# Reading mutations in a minibinder for a MarR-type protein

The starting design is a 94-residue minibinder with two helices, and the model cannot place it on the target with confidence. That target is an HTH marR-type domain-containing protein from Bacteroidales.

Target sequence: MKTICAMRDVFKAMGNFETAFEKMYQITLNEAMILCALKEASEKVTATNLSKQTELSPSHTSKMLRILEEKGLIVRSLGSEDRRQMYFHLTHTGKQRVNELELDKVEIPDLLKPLFK

Starting design: RRERRGMSKREMMEIAREELFEIVIKKAQKELLAAIEKKKEKKEEKEEDDEDDDEDDEEIEEFEDEIEDAFGMMFQRARRFAIFLFMVLETEEQ

Predicted complex (target, then binder):
């Protein structure tokens, strides 16, 4: 039972971090993952690419993309060669938001600190 | 740019994240399944005398299913958190 209690504590700590992160940056962890993926991309990015990189379901990925678009952090465009492919890009604001992400500024629960070194 | 004789900071963090989640999640799952098995043993000792144990059997199976579902959800949440850490830390290195 000691390991189960430790597991509960780890998940509670993850939830606390998530809440603190969202308060500070006004985006969820999942949204941040998508923004980071778009910043690091060297080529045009599709929803399928993002779904694979983040390991989010296609429906969840689509939901996050819609939310990020509503927040003005990303835009979508049709491919010039493949009109059925939708590509996603960071806006100027989106790029600024990703560059402002600093994990050190979010209060990291002691239990999770080894993961951030 | 430099040789990889020693592990980079990124590699060490990735290993630590994987080891932390693997050890904690797997160990907790093993302990909980062992507790369920112990509960089944106590129930088998009682079955000889009580026909109402059918409800207990169904309750134990529902409990086992709930545990497996919960660990599956916890594993996915932990994996997603690890992916988040990796992606953000890689962005900060740029």

All structures and effects described here are computed, and none has been checked by experiment. Each variant is compared with the parent sequence, meaning the best design up to that point. Mutations always refer to the binder.

## F63Y/M87F

What happens when the second helix takes a tyrosine and a phenylalanine? Predicted affinity is lower. Tyr63 adds a hydroxyl, and Phe87 replaces a flexible chain with a rigid ring. Neither design settles into a reliable pose, so contacts cannot explain the difference.

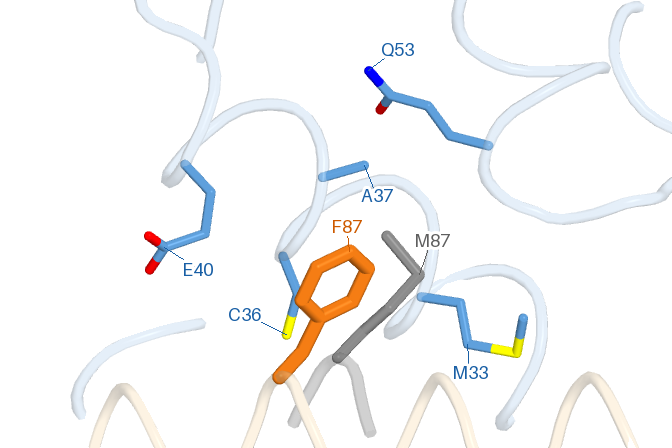
M87F near target Met33, Cys36 and Ala37, with the old side chain gray, the new one orange and target residues blue. These views use one predicted model apiece and draw its polar contacts as dashes; the text follows the consensus of the predictions, so the two can differ.

## E3K/T91N

How does the design respond to a charge reversal in its opening loop and an amide late in the second helix? Computed binding goes up, and this variant becomes the parent sequence. A defined pose emerges, in which Asn91 lies against target Cys36 and Lys39 and hydrogen-bonds to Lys39 and the Val98 backbone. An amide can both donate and accept hydrogen bonds, which suits these partners. Lys3 has no lasting contact, making Asn91 the likelier contributor, though neither mutation is tested alone.

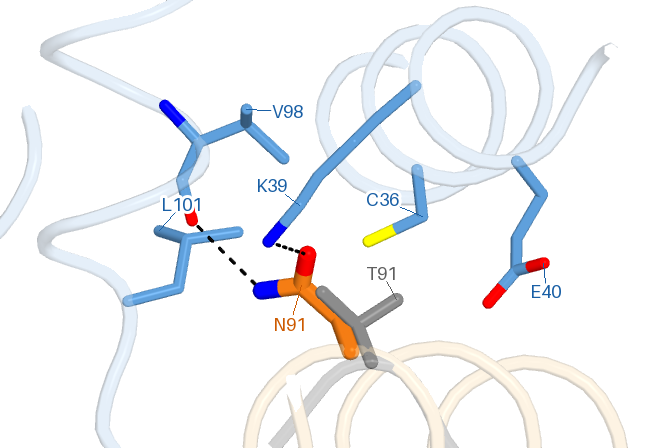
T91N beside target Cys36, Lys39 and Val98.

## R17A/M87F

What follows from alanine in the first helix together with phenylalanine in the second? Predicted affinity is lower, and the pose becomes uncertain. In the parent, Arg17 touches target Leu115 and hydrogen-bonds to its backbone, which alanine's methyl cannot do. Met87 fits against target Met33, Cys36 and Ala37. Both variants carrying Phe87 fall behind, hinting that this patch prefers a pliable chain.

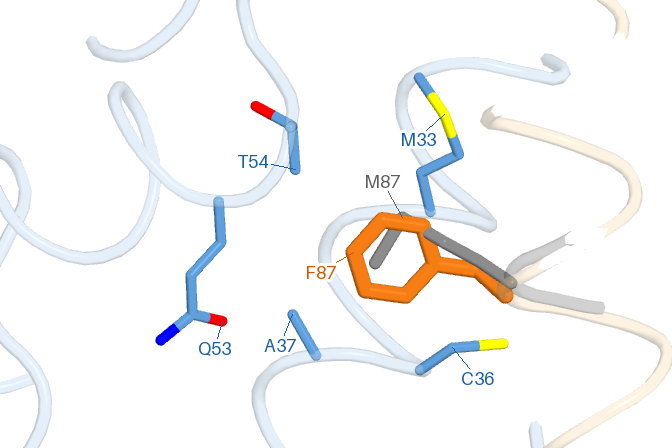
R17A/M87F, seen at position 87 with target Met33, Cys36 and Ala37.

## V24T/R77A

What is the effect of a more polar position 24 and a shorter position 77? Computed binding goes down, with no dependable pose. Val24 only grazes target Thr3, whereas Arg77 rests on target Phe11 and Met14 and forms a salt bridge with Glu18. Alanine gives up both reach and charge, probably the greater loss.

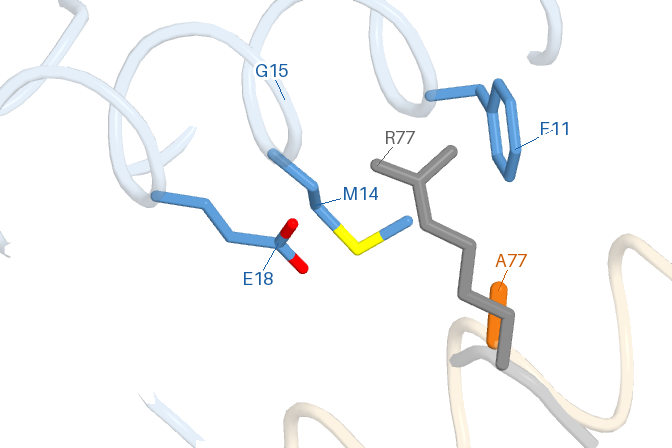
R77A by target Phe11, Met14 and Glu18.

## F81Y/L89I

How do two conservative swaps in the second helix fare? Predicted affinity is much lower, and the model no longer places the binder reliably. Phe81 sits among target Met14, Phe17, Leu29 and Leu112, an oily pocket where a hydroxyl may lack a partner. Leu89 contacts target Leu103, and isoleucine branches closer to the backbone, which could disturb that fit or the helix.

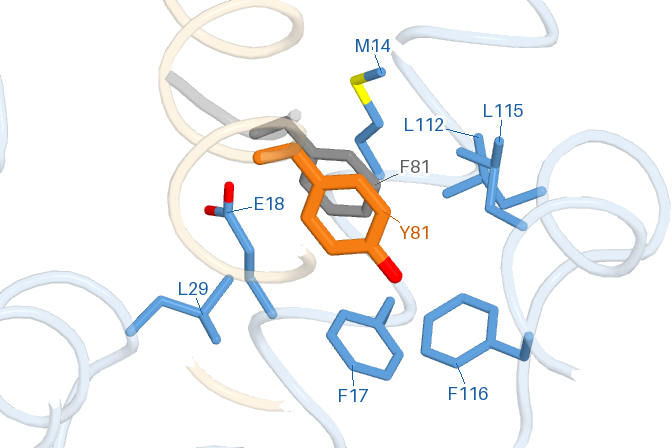
F81Y among target Met14, Phe17, Leu29 and Leu112.

## R77L/E92T

What if two charged residues in the second helix become neutral? Computed binding drops sharply, leaving the pose unresolved. Leucine could offer target Phe11 and Met14 a nonpolar surface, but cannot reproduce Arg77's salt bridge to Glu18. Threonine may be too short to keep Glu92's contact with target Glu102 and its hydrogen bond to the Leu103 backbone.

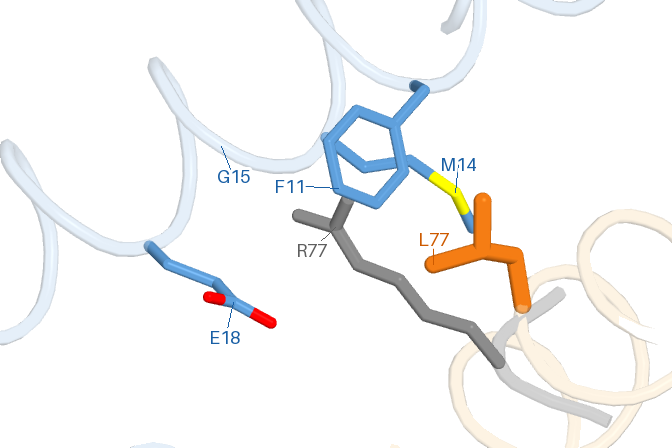
R77L next to target Phe11, Met14 and Glu18.

## R79Y/E90Y

How does the second helix fare with two tyrosines in place of charges? Predicted affinity is far lower, and no clear pose remains. Arg79 pairs with target Glu55, a salt bridge that tyrosine cannot make. Glu90 merely brushes target Glu40, so it has little contact to lose, although the new ring's bulk could also matter.

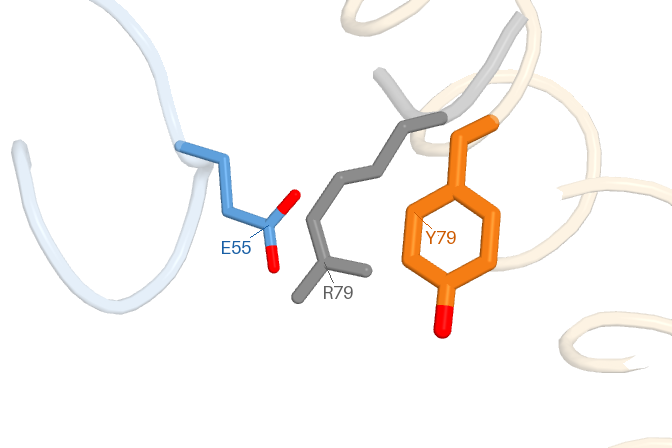
R79Y with target Glu55.

## M74L/R80H/F81V

What comes of three shorter side chains along the second helix? Computed binding falls steeply, and the placement becomes unreliable. In the parent, Met74 meets target Met7 and Phe11, while Arg80 only skims target Met33, Glu55 and Leu56. Valine probably leaves much of Phe81's pocket empty, but the three effects cannot be separated.

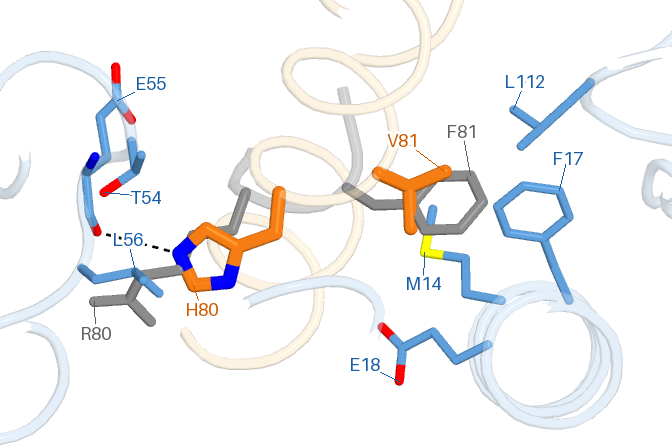
R80H and F81V near target Met14, Phe17 and Glu55.

## F81V/F84V

What happens when two phenylalanines a turn apart become valines? The result is much lower predicted affinity, without a settled pose. Phe84 contacts target Phe17, Phe21, Leu29, Met33 and Leu103, sharing Phe17 and Leu29 with binder Phe81. The two rings cover a continuous hydrophobic surface. Valine is nonpolar too, but presumably too small for the job.

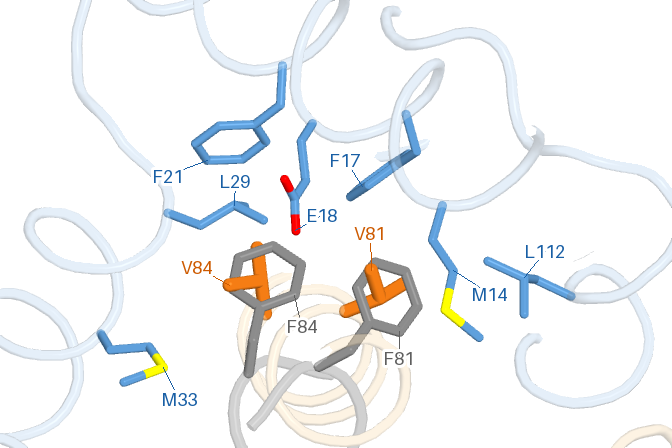
F81V/F84V facing target Met14, Phe17, Phe21 and Leu29.

## F84L/Q94F

What about leucine at position 84 and a ring in the terminal loop? Computed binding goes down a long way, and confidence in the pose is lost. Leucine is larger than valine but lacks the flat face that Phe84 offers target Phe17 and Phe21. Phe94 cannot form Gln94's hydrogen bond to target Glu40. Either loss could contribute.

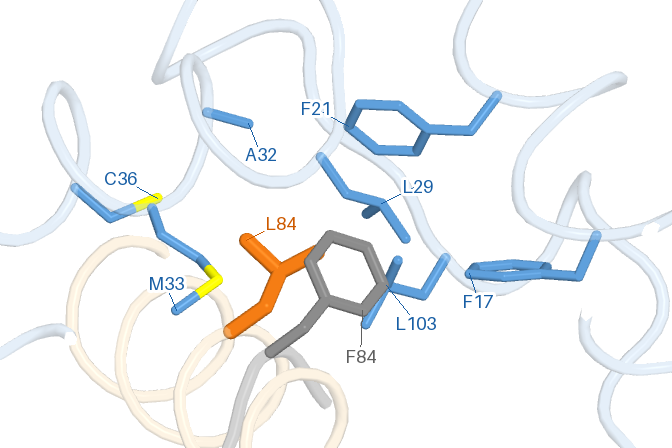
F84L amid target Phe17, Phe21, Leu29 and Met33.

## A78Y/R79A

How does enlarging one residue and shrinking its neighbor turn out? Predicted affinity is lower, with the binder's position in doubt. Ala78 lightly touches target Phe11 and Met14, where tyrosine may not have room. Ala79 removes the salt bridge to target Glu55, a loss shared with the earlier Tyr79 variant.

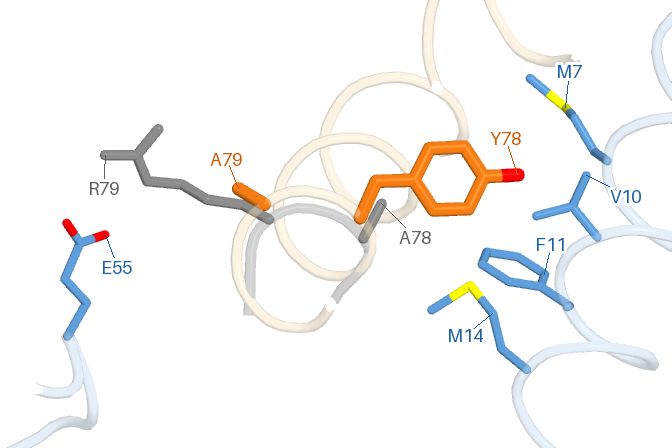
A78Y/R79A with target Phe11, Met14 and Glu55.

## A16I/M74F/E90H

What do a branched chain and two rings, spread over both helices, bring? Predicted affinity is higher, making this the new parent sequence. Ile16 just reaches target Leu115, where alanine had no steady contact. Phe74 keeps target Met7 and trades Phe11 for Val10. His90 hydrogen-bonds to target Glu40, plausibly a better match than one acid beside another.

The pose also shifts. Binder Arg4 gains a hydrogen bond to the target's Leu115 backbone, and binder Ile23 meets Leu111 and Pro114. Binder Ile25, Ala28 and Glu31 lose contacts with target Phe11, Met7 and Thr3, respectively. No single mutation can take the credit.

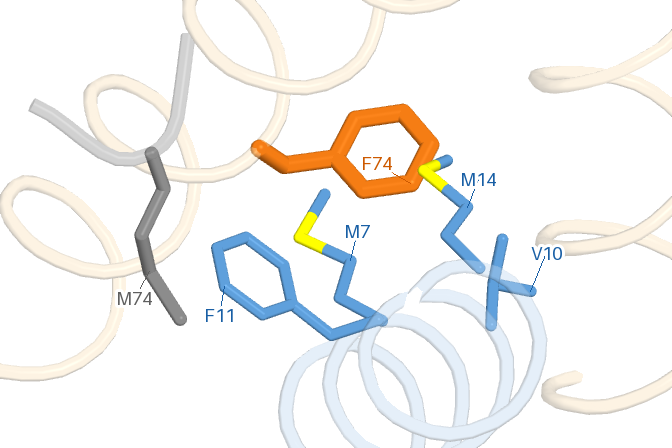
M74F alongside target Met7, Val10 and Phe11.

## K27Q/E31Y

What results from neutralizing a base and an acid in the first helix? Computed binding goes up, and both mutations are carried forward. Glu31 touched target Lys2 but sat near the like charge of Asp9. Tyr31 spreads across target Lys2, Cys5, Ala6 and Asp9 and hydrogen-bonds to Asp9. Gln27 keeps target Ala6 and exchanges lysine's salt bridge to Asp9 for a hydrogen bond.

Relieved repulsion and broader contact probably outweigh the losses, which include position 27's contact with target Leu111 and binder Arg80's hydrogen bond to target Asn30.

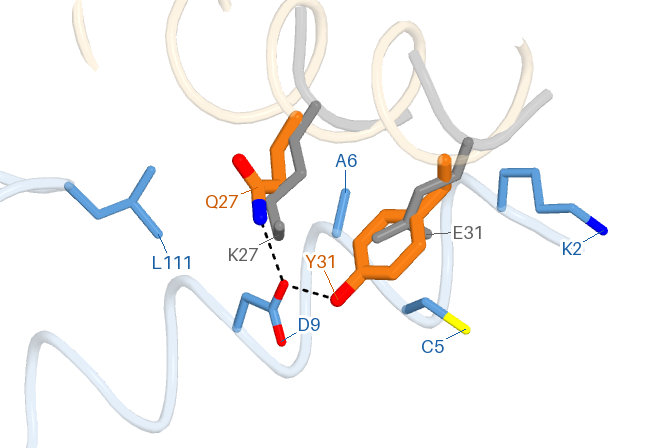
K27Q/E31Y around target Lys2, Cys5, Ala6 and Asp9.

## L20V/V88F

What if one hydrophobic residue shrinks while another grows? Predicted affinity is far lower, and the pose loses definition. Leu20 spans target Met14 and Leu115, which valine may be too short to do. Val88 already contacts target Leu103, so phenylalanine could crowd that spot.

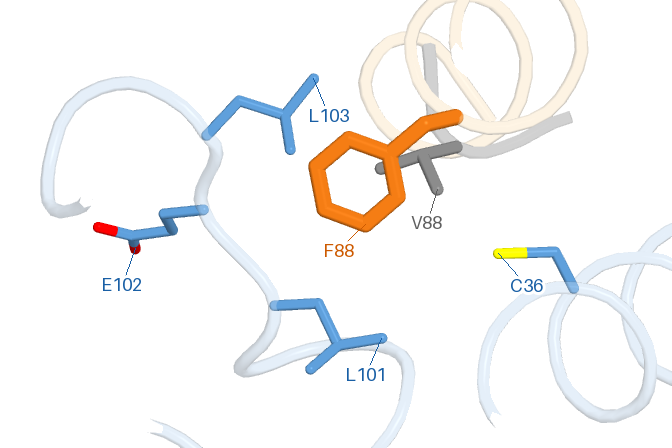
V88F close to target Cys36 and Leu103.

## L20M/H90R

How do longer, more flexible chains at these two positions compare? Computed binding is essentially unchanged, so the parent sequence stays. Met20 keeps target Leu115 but loses Met14. Arg90 lies against target Glu40 and replaces histidine's hydrogen bond with a salt bridge. A loss and a gain may cancel, or both effects may be small.

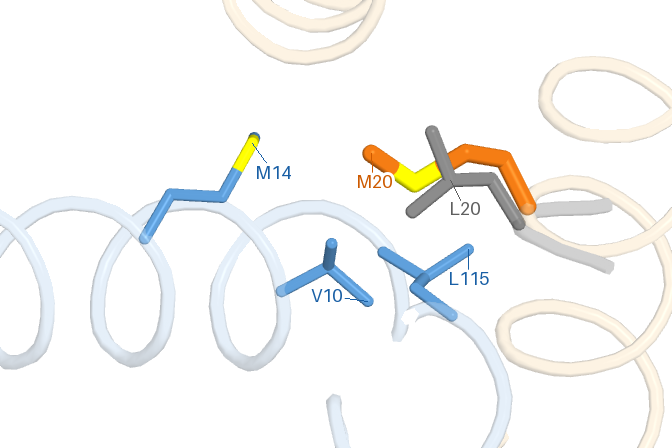
L20M with target Val10, Met14 and Leu115.

## A28F/E66Y/N91Y

What is the effect of three new aromatic residues? Computed binding goes down heavily, and the model finds no convincing placement. Ala28 is snug against target Lys2, and Glu66 has only slight contact with target Ile4. Asn91 hydrogen-bonds to target Lys39 and the Val98 backbone, a compact arrangement that tyrosine is unlikely to reproduce. Crowding at position 28 could add to the cost.

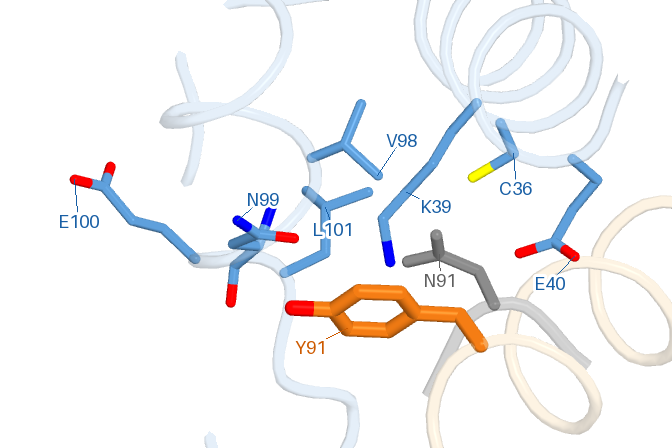
N91Y by target Cys36, Lys39 and Val98.

## L32K/F63Y

What follows when a hydrophobic residue in each helix becomes more polar? Predicted affinity is much higher, and this variant becomes the parent sequence. Lys32 makes fuller contact with target Lys2 than leucine did, despite their like charges, while Tyr63 loses phenylalanine's faint contact with target Ile4.

Elsewhere, binder Gln27, Ala70 and Ala78 gain contacts with target Leu111, Met7 and Met14, respectively. Binder Ile67, Phe71 and Met73 lose theirs with target Ile4, Thr3 and Phe11. These contacts do not readily explain so large a gain. F63Y also appeared in the first variant, with another partner and parent, so its own effect is unknown.

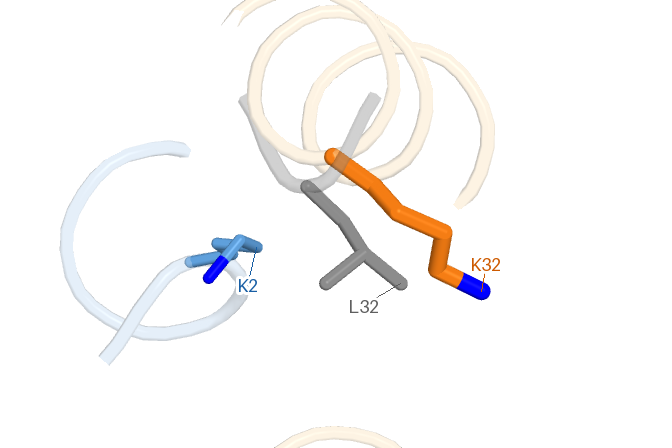
L32K beside target Lys2.

## The final design

The best design overall carries E3K/A16I/K27Q/E31Y/L32K/F63Y/M74F/E90H/T91N. Its predicted affinity is much higher than the starting design's, and its modelled interface is confident.

Final sequence: RRKRRGMSKREMMEIIREELFEIVIKQAQKYKLAAIEKKKEKKEEKEEDDEDDDEDDEEIEEYEDEIEDAFGMFFQRARRFAIFLFMVLHNEEQ

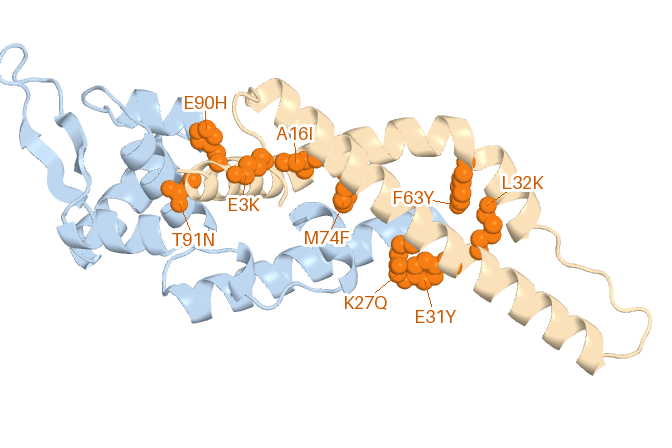
The final complex, with the target pale blue, the binder pale orange and side chains that differ from the start as orange spheres.

## What this target wants from a binder

Because the mutations come in groups, the advice for any one position is an inference. The predictions favor a hydrophobic core built on binder Phe81 and Phe84, covering target Met14, Phe17, Phe21, Leu29 and Met33. Around it, they favor flexible Met87 by target Cys36 and Ala37, aliphatic Val88 and Leu89 at Leu103, and Phe74 across Met7, Val10 and Phe11. Binder Leu20, Ile23 and Leu85 supply nonpolar contact with target Leu115, and methionine appears acceptable at position 20.

At the edges, the predictions favor matched polar groups: binder Gln27 and Tyr31 for target Asp9, Arg79 for Glu55, histidine or arginine at 90 along with Gln94 for Glu40, and Asn91 for Lys39 and the Val98 backbone. Binder Glu92 bonds to the target's Leu103 backbone. Arg77 also seems worth keeping, although in the final model it contacts target Phe11 without the earlier salt bridge.

The predictions disfavor shrinking either core phenylalanine, adding a hydroxyl at 81, removing the arginines at 77 and 79, placing acids beside target Asp9 or Glu40, and putting bulky rings at binder positions 28, 78, 87, 88 or 91.